Side-chain variants of a nanobody against UPF0346 protein HMPREF9708_01394

The target is UPF0346 protein HMPREF9708_01394 from Aerococcaceae.

Target sequence: MGASFYEFILRYKDEEANDPMSRLANQISQDRTFPKQSQDFDQLSTYMEQNSDYSRMLTLFDDAWQTFQEIS

Starting nanobody (VHH), numbered sequentially along the chain: QVQLVESGGGLVQAGGSLRLSCAASGFIDPGSLMAWFRRAPGKEREFVAAIILQWGATHYTDSVKGRFTISRDHAKNTVSLQMNSLRPEDTAVYYCATIVPGPAGRYWGQGTRVTVSA

Folding the sequences together gives this model.
Amino acid sequence: MGASFYEFILRYKDEEANDPMSRLANQISQDRTFPKQSQDFDQLSTYMEQNSDYSRMLTLFDDAWQTFQEIS
Amino acid sequence: QVQLVESGGGLVQAGGSLRLSCAASGFIDPGSLMAWFRRAPGKEREFVAAIILQWGATHYTDSVKGRFTISRDHAKNTVSLQMNSLRPEDTAVYYCATIVPGPAGRYWGQGTRVTVSA
Repeated sequence: MGASFYEFILRYKDEEANDPMSRLANQISQDRTFPKQSQDFDQLSTYMEQNSDYSRMLTLFDDAWQTFQEIS
Repeated sequence: QVQLVESGGGLVQAGGSLRLSCAASGFIDPGSLMAWFRRAPGKEREFVAAIILQWGATHYTDSVKGRFTISRDHAKNTVSLQMNSLRPEDTAVYYCATIVPGPAGRYWGQGTRVTVSA
């Protein structure tokens, strides 16, 4: 599959949902500086570690990345 | 479409245990989560637990960590919520939901009532 992680995670966007995956997707959709073209786990992980908007979402990002890898 | 049927609710004394089940019928896309939400009297529906169906990662709201366990039975297309050390504040209607990637969105069951008496 040629889709980026960005394209994958936005499929879970639902601003009225508060499950973990929707919350991550909502945050990413509002982030104008998110590296949308990145296919690099380390680049995305470092970006999120350095951005306080994601500080409580790192474990969830790991799980979302794993899902992306397994269904892509 | 996906249909969800919850079961296993009931009345239990504080400190007791219950196991809720959610049977899904129909096709569930890869990448879907199944989740439990609950609505206590006079409150909004809140997230309780979720499992990523593809590989089994689990997530819980803080108030239930260590007491509730979400699991799946892949052969029967069911998800369960084992609720231990129940407290009166766990009293709620518990809803099973699927979170499906894409415009199809969310599917919800009708709920099962759990009452925890002091």

All structures and binding effects are computational predictions, and none was measured experimentally.

Round 1 tests W55T in CDR2, where Trp55 lies against Asp63, Gln66 and Glu70 of a target helix and hydrogen-bonds to its Thr67. The edit is expected to enhance affinity greatly, and the variant becomes the template, the best design so far on which further edits are made. Thr55 rests against target Gln66, while binder Ile52 gains contact with target Met21 and binder Gln54 bonds to target Glu70. Removing the bulky indole probably lets neighbouring residues settle onto the target.

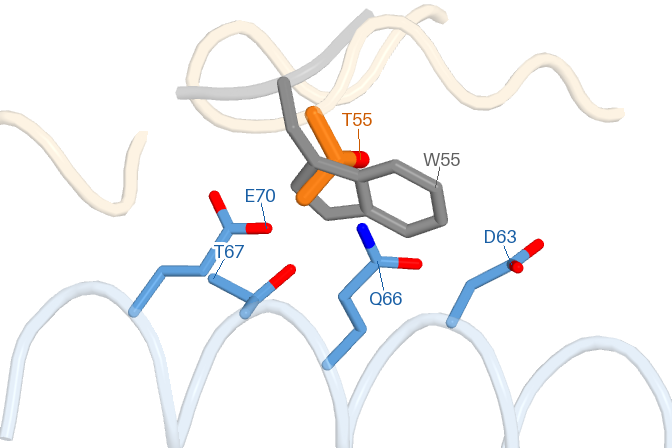
W55T beside target Asp63, Gln66, Thr67 and Glu70, with the old side chain gray, the new one orange and target residues blue. Only one of the repeated predictions is pictured each time, with dashes for its possible hydrogen bonds; some don't hold up in repeat predictions, and the text doesn't count them.

Round 2 combines H59F+P101F. His59 in CDR2 touches target Pro20, Thr59 and Leu60 and hydrogen-bonds to Asp63, while Pro101 in CDR3 meets target Arg11 and Tyr12. The pair comes out far behind in the prediction. Phe59 touches Asp63 but cannot hydrogen-bond to it, and although Phe101 additionally reaches target Phe8 and Ile71, the backbone bond between binder Gly102 and Arg11 disappears. Either lost bond could contribute.

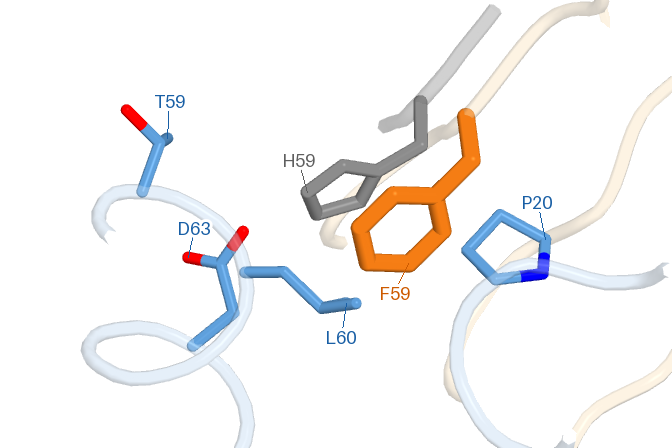
H59F with target Pro20, Thr59, Leu60 and Asp63.

In round 3, V100G removes a CDR3 side chain that has no persistent contact with the target. The variant is predicted to bind better and becomes the template. Gly100 only grazes target Arg11 and Tyr12, and binder Leu33 and Ile52 lose some packing, so contacts do not explain the gain. The loop may adopt its bound shape more easily without a β-branched residue.

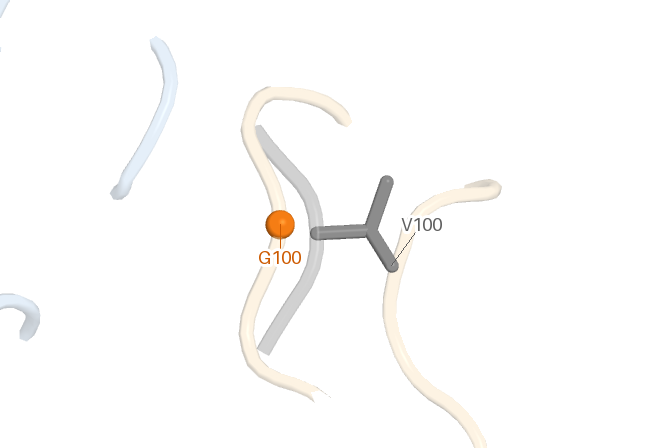
V100G, with no target residue close enough to draw.

Round 4 introduces I99Y in CDR3, where Ile99 rests against Asp19 of a target loop. By the model, this variant is much less likely to bind. Tyr99 extends to target Ala17, but binder Arg106 loses its salt bridge to Asp19 and its hydrogen bond to target Ser22. The large ring probably crowds this site.

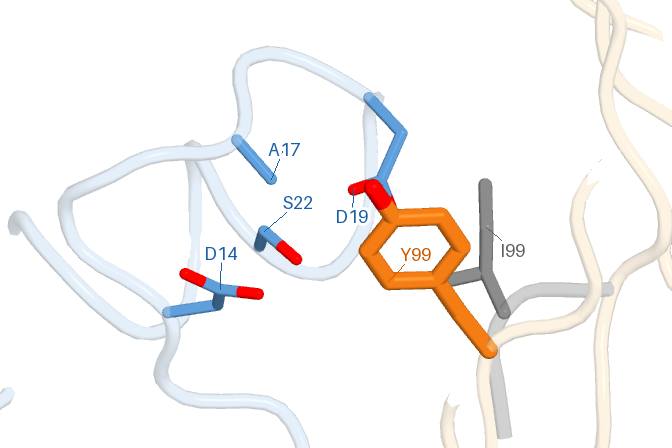
I99Y among target Asp14, Ala17, Asp19 and Ser22.

Round 5 makes L33F+G102E. Leu33 in CDR1 contacts target Met21, and Gly102 in CDR3 forms a main-chain hydrogen bond with target Arg11. Together the edits are expected to reduce affinity sharply. Phe33 spreads to target Tyr12 and Asp19, whereas Glu102 loses the bond and only brushes Arg11. Crowding or a displaced CDR3 backbone could be responsible, and this round cannot separate them.

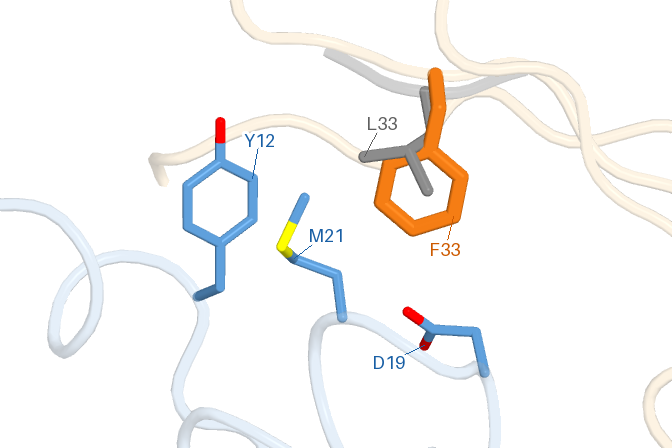
L33F with target Tyr12, Asp19 and Met21.

Round 6 tests P101F alone, replacing the proline that lies against target Arg11 and Tyr12. The variant comes out behind in the prediction. Phe101 keeps both partners and adds target Ile71, while binder Ile52 loses target Asp63. Proline's constraint on the loop may matter more than added surface. The larger loss in round 2 suggests a separate cost for H59F, although the templates differ.

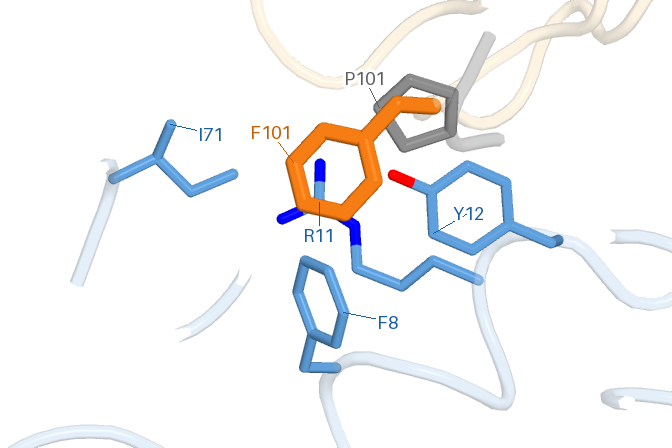
P101F near target Phe8, Arg11, Tyr12 and Ile71.

Round 7 isolates L33F, at the leucine that touches target Met21. It is predicted to bind much worse. Phe33 again adds target Tyr12 and Asp19, and binder Gln54 loses its hydrogen bond to target Glu70. The ring may be too bulky to let the nanobody seat properly. This edit could account for round 5 by itself, leaving the effect of G102E unresolved.

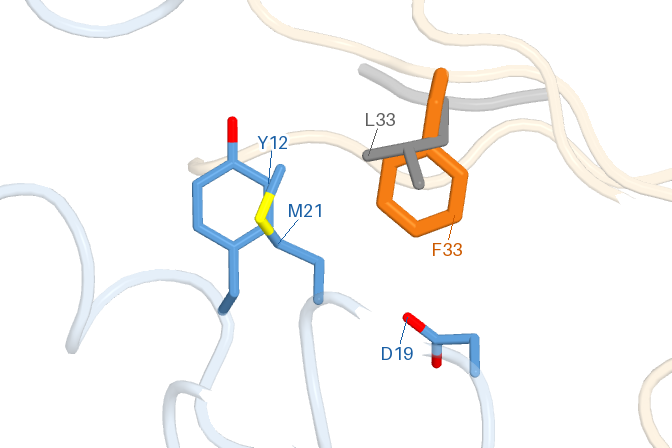
L33F beside target Tyr12, Asp19 and Met21.

In round 8, G31S adds a side chain in CDR1, where the Gly31 backbone hydrogen-bonds to target Tyr12. The model makes this variant less likely to bind. Ser31 keeps that bond and forms another with Tyr12, but binder Gln54 loses contact with target Ile71. A hydroxyl may be poorly accommodated on this partly nonpolar surface, even with a bonding partner.

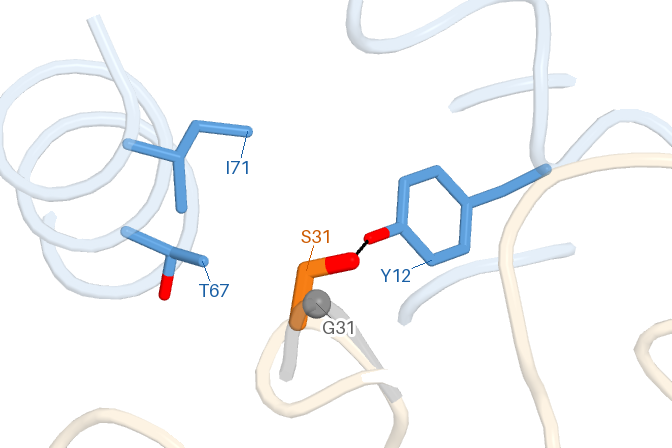
G31S with target Tyr12, Thr67 and Ile71.

Round 9 tests R106S in CDR3. Arg106 forms salt bridges with target Asp14 and Asp19 and a hydrogen bond with target Ser22. The edit is expected to reduce affinity. Ser106 manages only a hydrogen bond to Asp14, suggesting that this acidic target loop favors a long, positively charged partner.

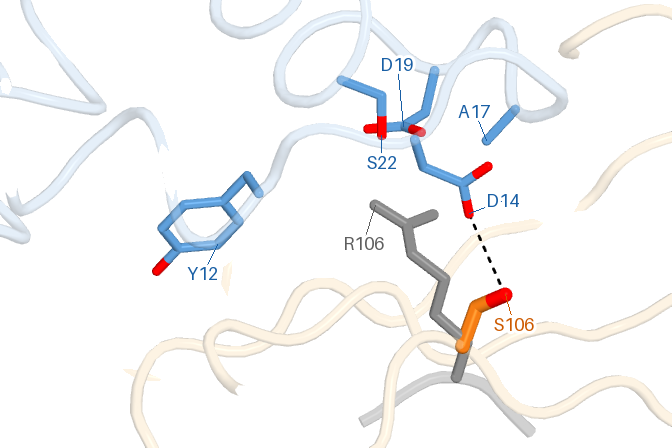
R106S among target Tyr12, Asp14, Ala17, Asp19 and Ser22.

Round 10 applies I99L to the isoleucine beside target Asp19. The variant comes out ahead in the prediction and is carried forward. Leu99 keeps that contact and framework Phe37 gains target Ala17, although binder Phe47 loses target Asn18 and binder Arg106 loses its bridge to Asp19. Moving the branch away from the backbone probably improves the fit at equal volume. The Asp19 bridge appears dispensable, so its loss alone is unlikely to explain round 4.

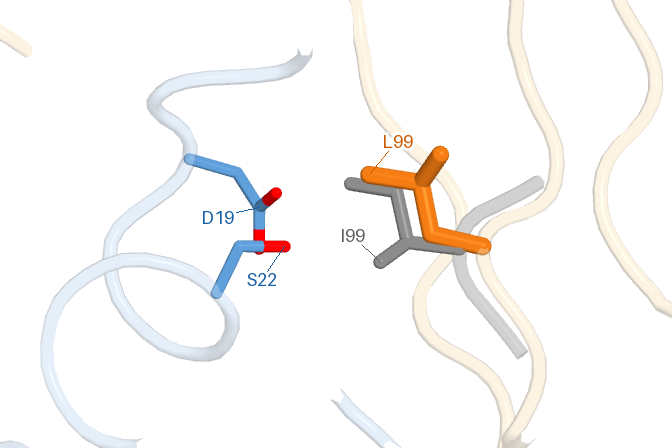
I99L beside target Asp19 and Ser22.

Round 11 makes P101A, again at the proline against target Arg11 and Tyr12. This variant is predicted to bind far worse. Ala101 touches only Tyr12, and binder Gly102 loses its backbone bond to Arg11. Since both larger and smaller replacements fall behind, the proline ring probably provides a close fit while holding the adjacent backbone in position.

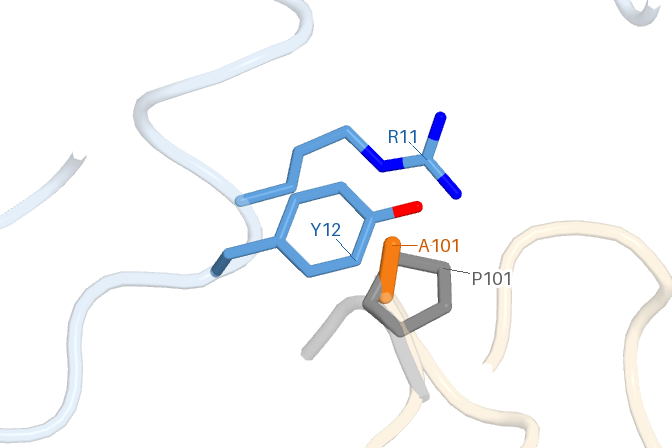
P101A with target Arg11 and Tyr12.

Round 12 pairs Q54I+G102A. Gln54 in CDR2 contacts target Glu70 and Ile71, hydrogen-bonding to the former, and Gly102 bonds to the backbone of target Arg11. By the model, the variant is more likely to bind, and it becomes the template. Ile54 keeps both contacts without the hydrogen bond, while Ala102 retains its bond and adds packing and further bonding to Arg11. Binder Leu33 and Ile52 regain target Tyr12 and Met21, respectively, and framework Arg45 bonds to the backbone of target Glu16. Better nonpolar packing is a plausible cause, but neither edit can be credited alone.

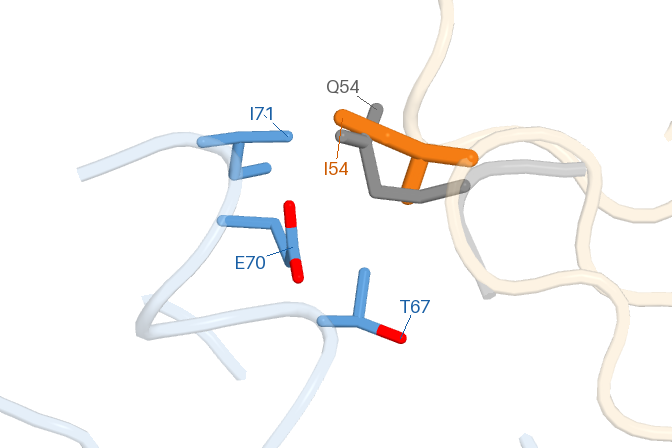
Q54I near target Thr67, Glu70 and Ile71.

In round 13, G31A replaces the glycine whose backbone bonds to target Tyr12. Predicted binding is essentially unchanged, and the template keeps glycine. Ala31 preserves the bond and touches target Ile71, which binder Ile54 gives up, so the changes may cancel. Tolerance of a methyl group suggests that serine's penalty came from its hydroxyl.

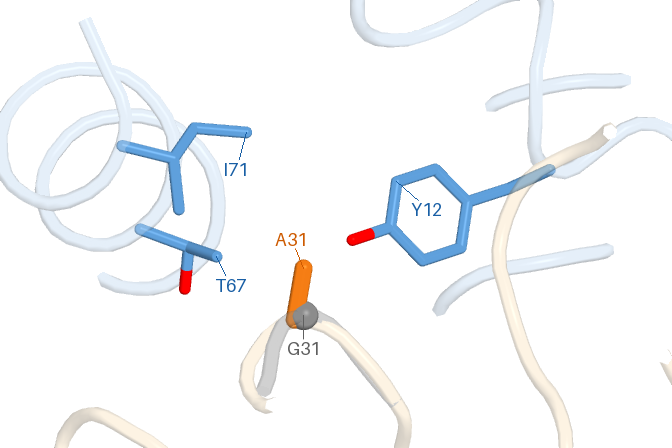
G31A beside target Tyr12, Thr67 and Ile71.

Round 14 combines H59Y+L99N. Binder His59 touches target Thr59 and Leu60 and bonds to Asp63, while Leu99 lies against target Asp19. A large reduction in affinity is expected. Tyr59 still bonds to Asp63, and Asn99 trades Asp19 for hydrogen bonds to target Ser22 and the Tyr12 backbone. Binder Ala102 loses its main-chain pairing with target Arg11, and binder Leu33 and Ile52 lose some packing. The new polar bonds may pull CDR3 out of place, although the larger ring at 59 could also be responsible.

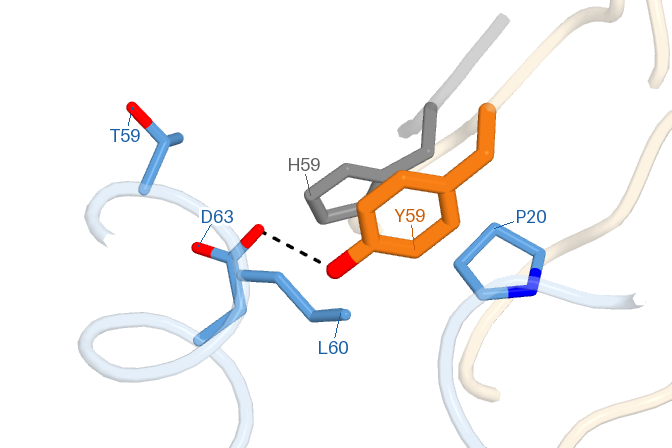
H59Y with target Pro20, Thr59, Leu60 and Asp63.

Round 15 tests L99V, shortening the side chain against target Asp19. It comes out behind in the prediction. Val99 still touches Asp19, but binder Phe37, Arg45 and Ile54 lose target Ala17, Glu16 and Ile71, respectively. Like isoleucine, valine is β-branched, a shape that seems to suit this site less well than leucine's.

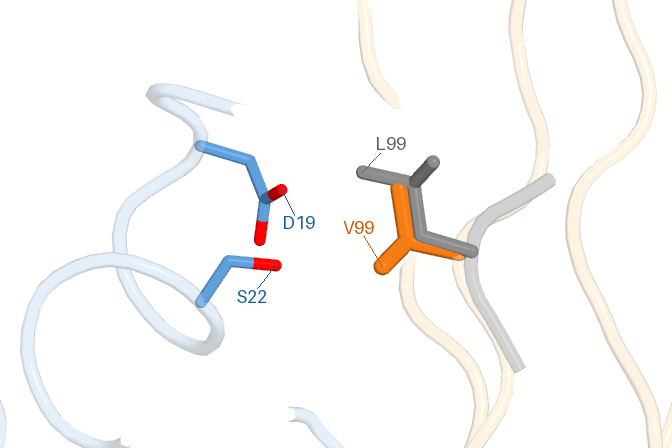
L99V beside target Asp19 and Ser22.

Round 16 introduces G100Q at a glycine that only skims target Arg11. The prediction is about level, and the template is retained. Gln100 makes no lasting target contact. Its acceptance suggests that valine's drawback here was branching near the backbone rather than size.

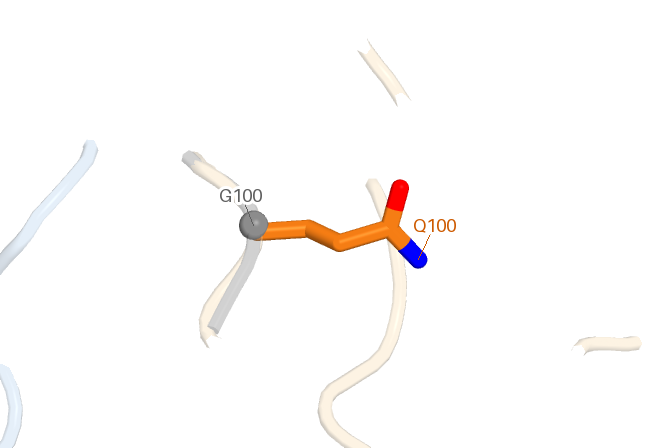
G100Q, with no target residue near enough to be shown.

The best design overall carries Q54I+W55T+I99L+V100G+G102A. It is predicted to bind far better than the starting nanobody, and its interface is modelled with confidence.

Final sequence: QVQLVESGGGLVQAGGSLRLSCAASGFIDPGSLMAWFRRAPGKEREFVAAIILITGATHYTDSVKGRFTISRDHAKNTVSLQMNSLRPEDTAVYYCATLGPAPAGRYWGQGTRVTVSA

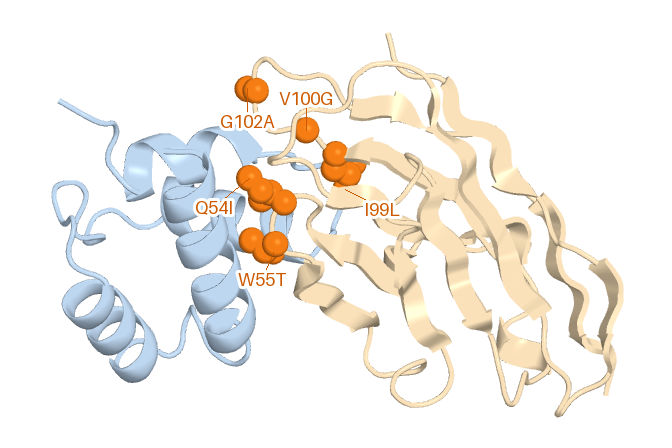
The final complex, with the target pale blue, the binder pale orange and side chains that differ from the start as orange spheres.

Against this target, the predictions favor a CDR3 that holds its backbone against target Arg11 and Tyr12, with proline at binder position 101 and a small residue, alanine or glycine, at 102. The acidic target loop is best met by leucine at 99, beside Asp19, and arginine at 106, reaching Asp14 and nearby Ser22, with support from framework Phe37, Arg45 and Phe47. Binder position 100 accepts glycine or glutamine. In CDR1, the model prefers leucine at 33 against target Tyr12 and Met21, and glycine or alanine at 31. Along the target helix from Thr59 to Ile71, the favored CDR2 has a compact threonine at 55, a hydrogen-bonding histidine at 59 and isoleucines at 52 and 54, although 52 is never varied and 54 and 59 change only in paired edits.

The predictions disfavor large aromatic residues at binder positions 33, 55, 99 and 101, β-branching at 99 and 100, serine at 31, and removal of Pro101 or Arg106. Several of these variants add contacts and still fall behind, so a side chain that preserves its neighbours' fit appears preferable to one that simply touches more of the target.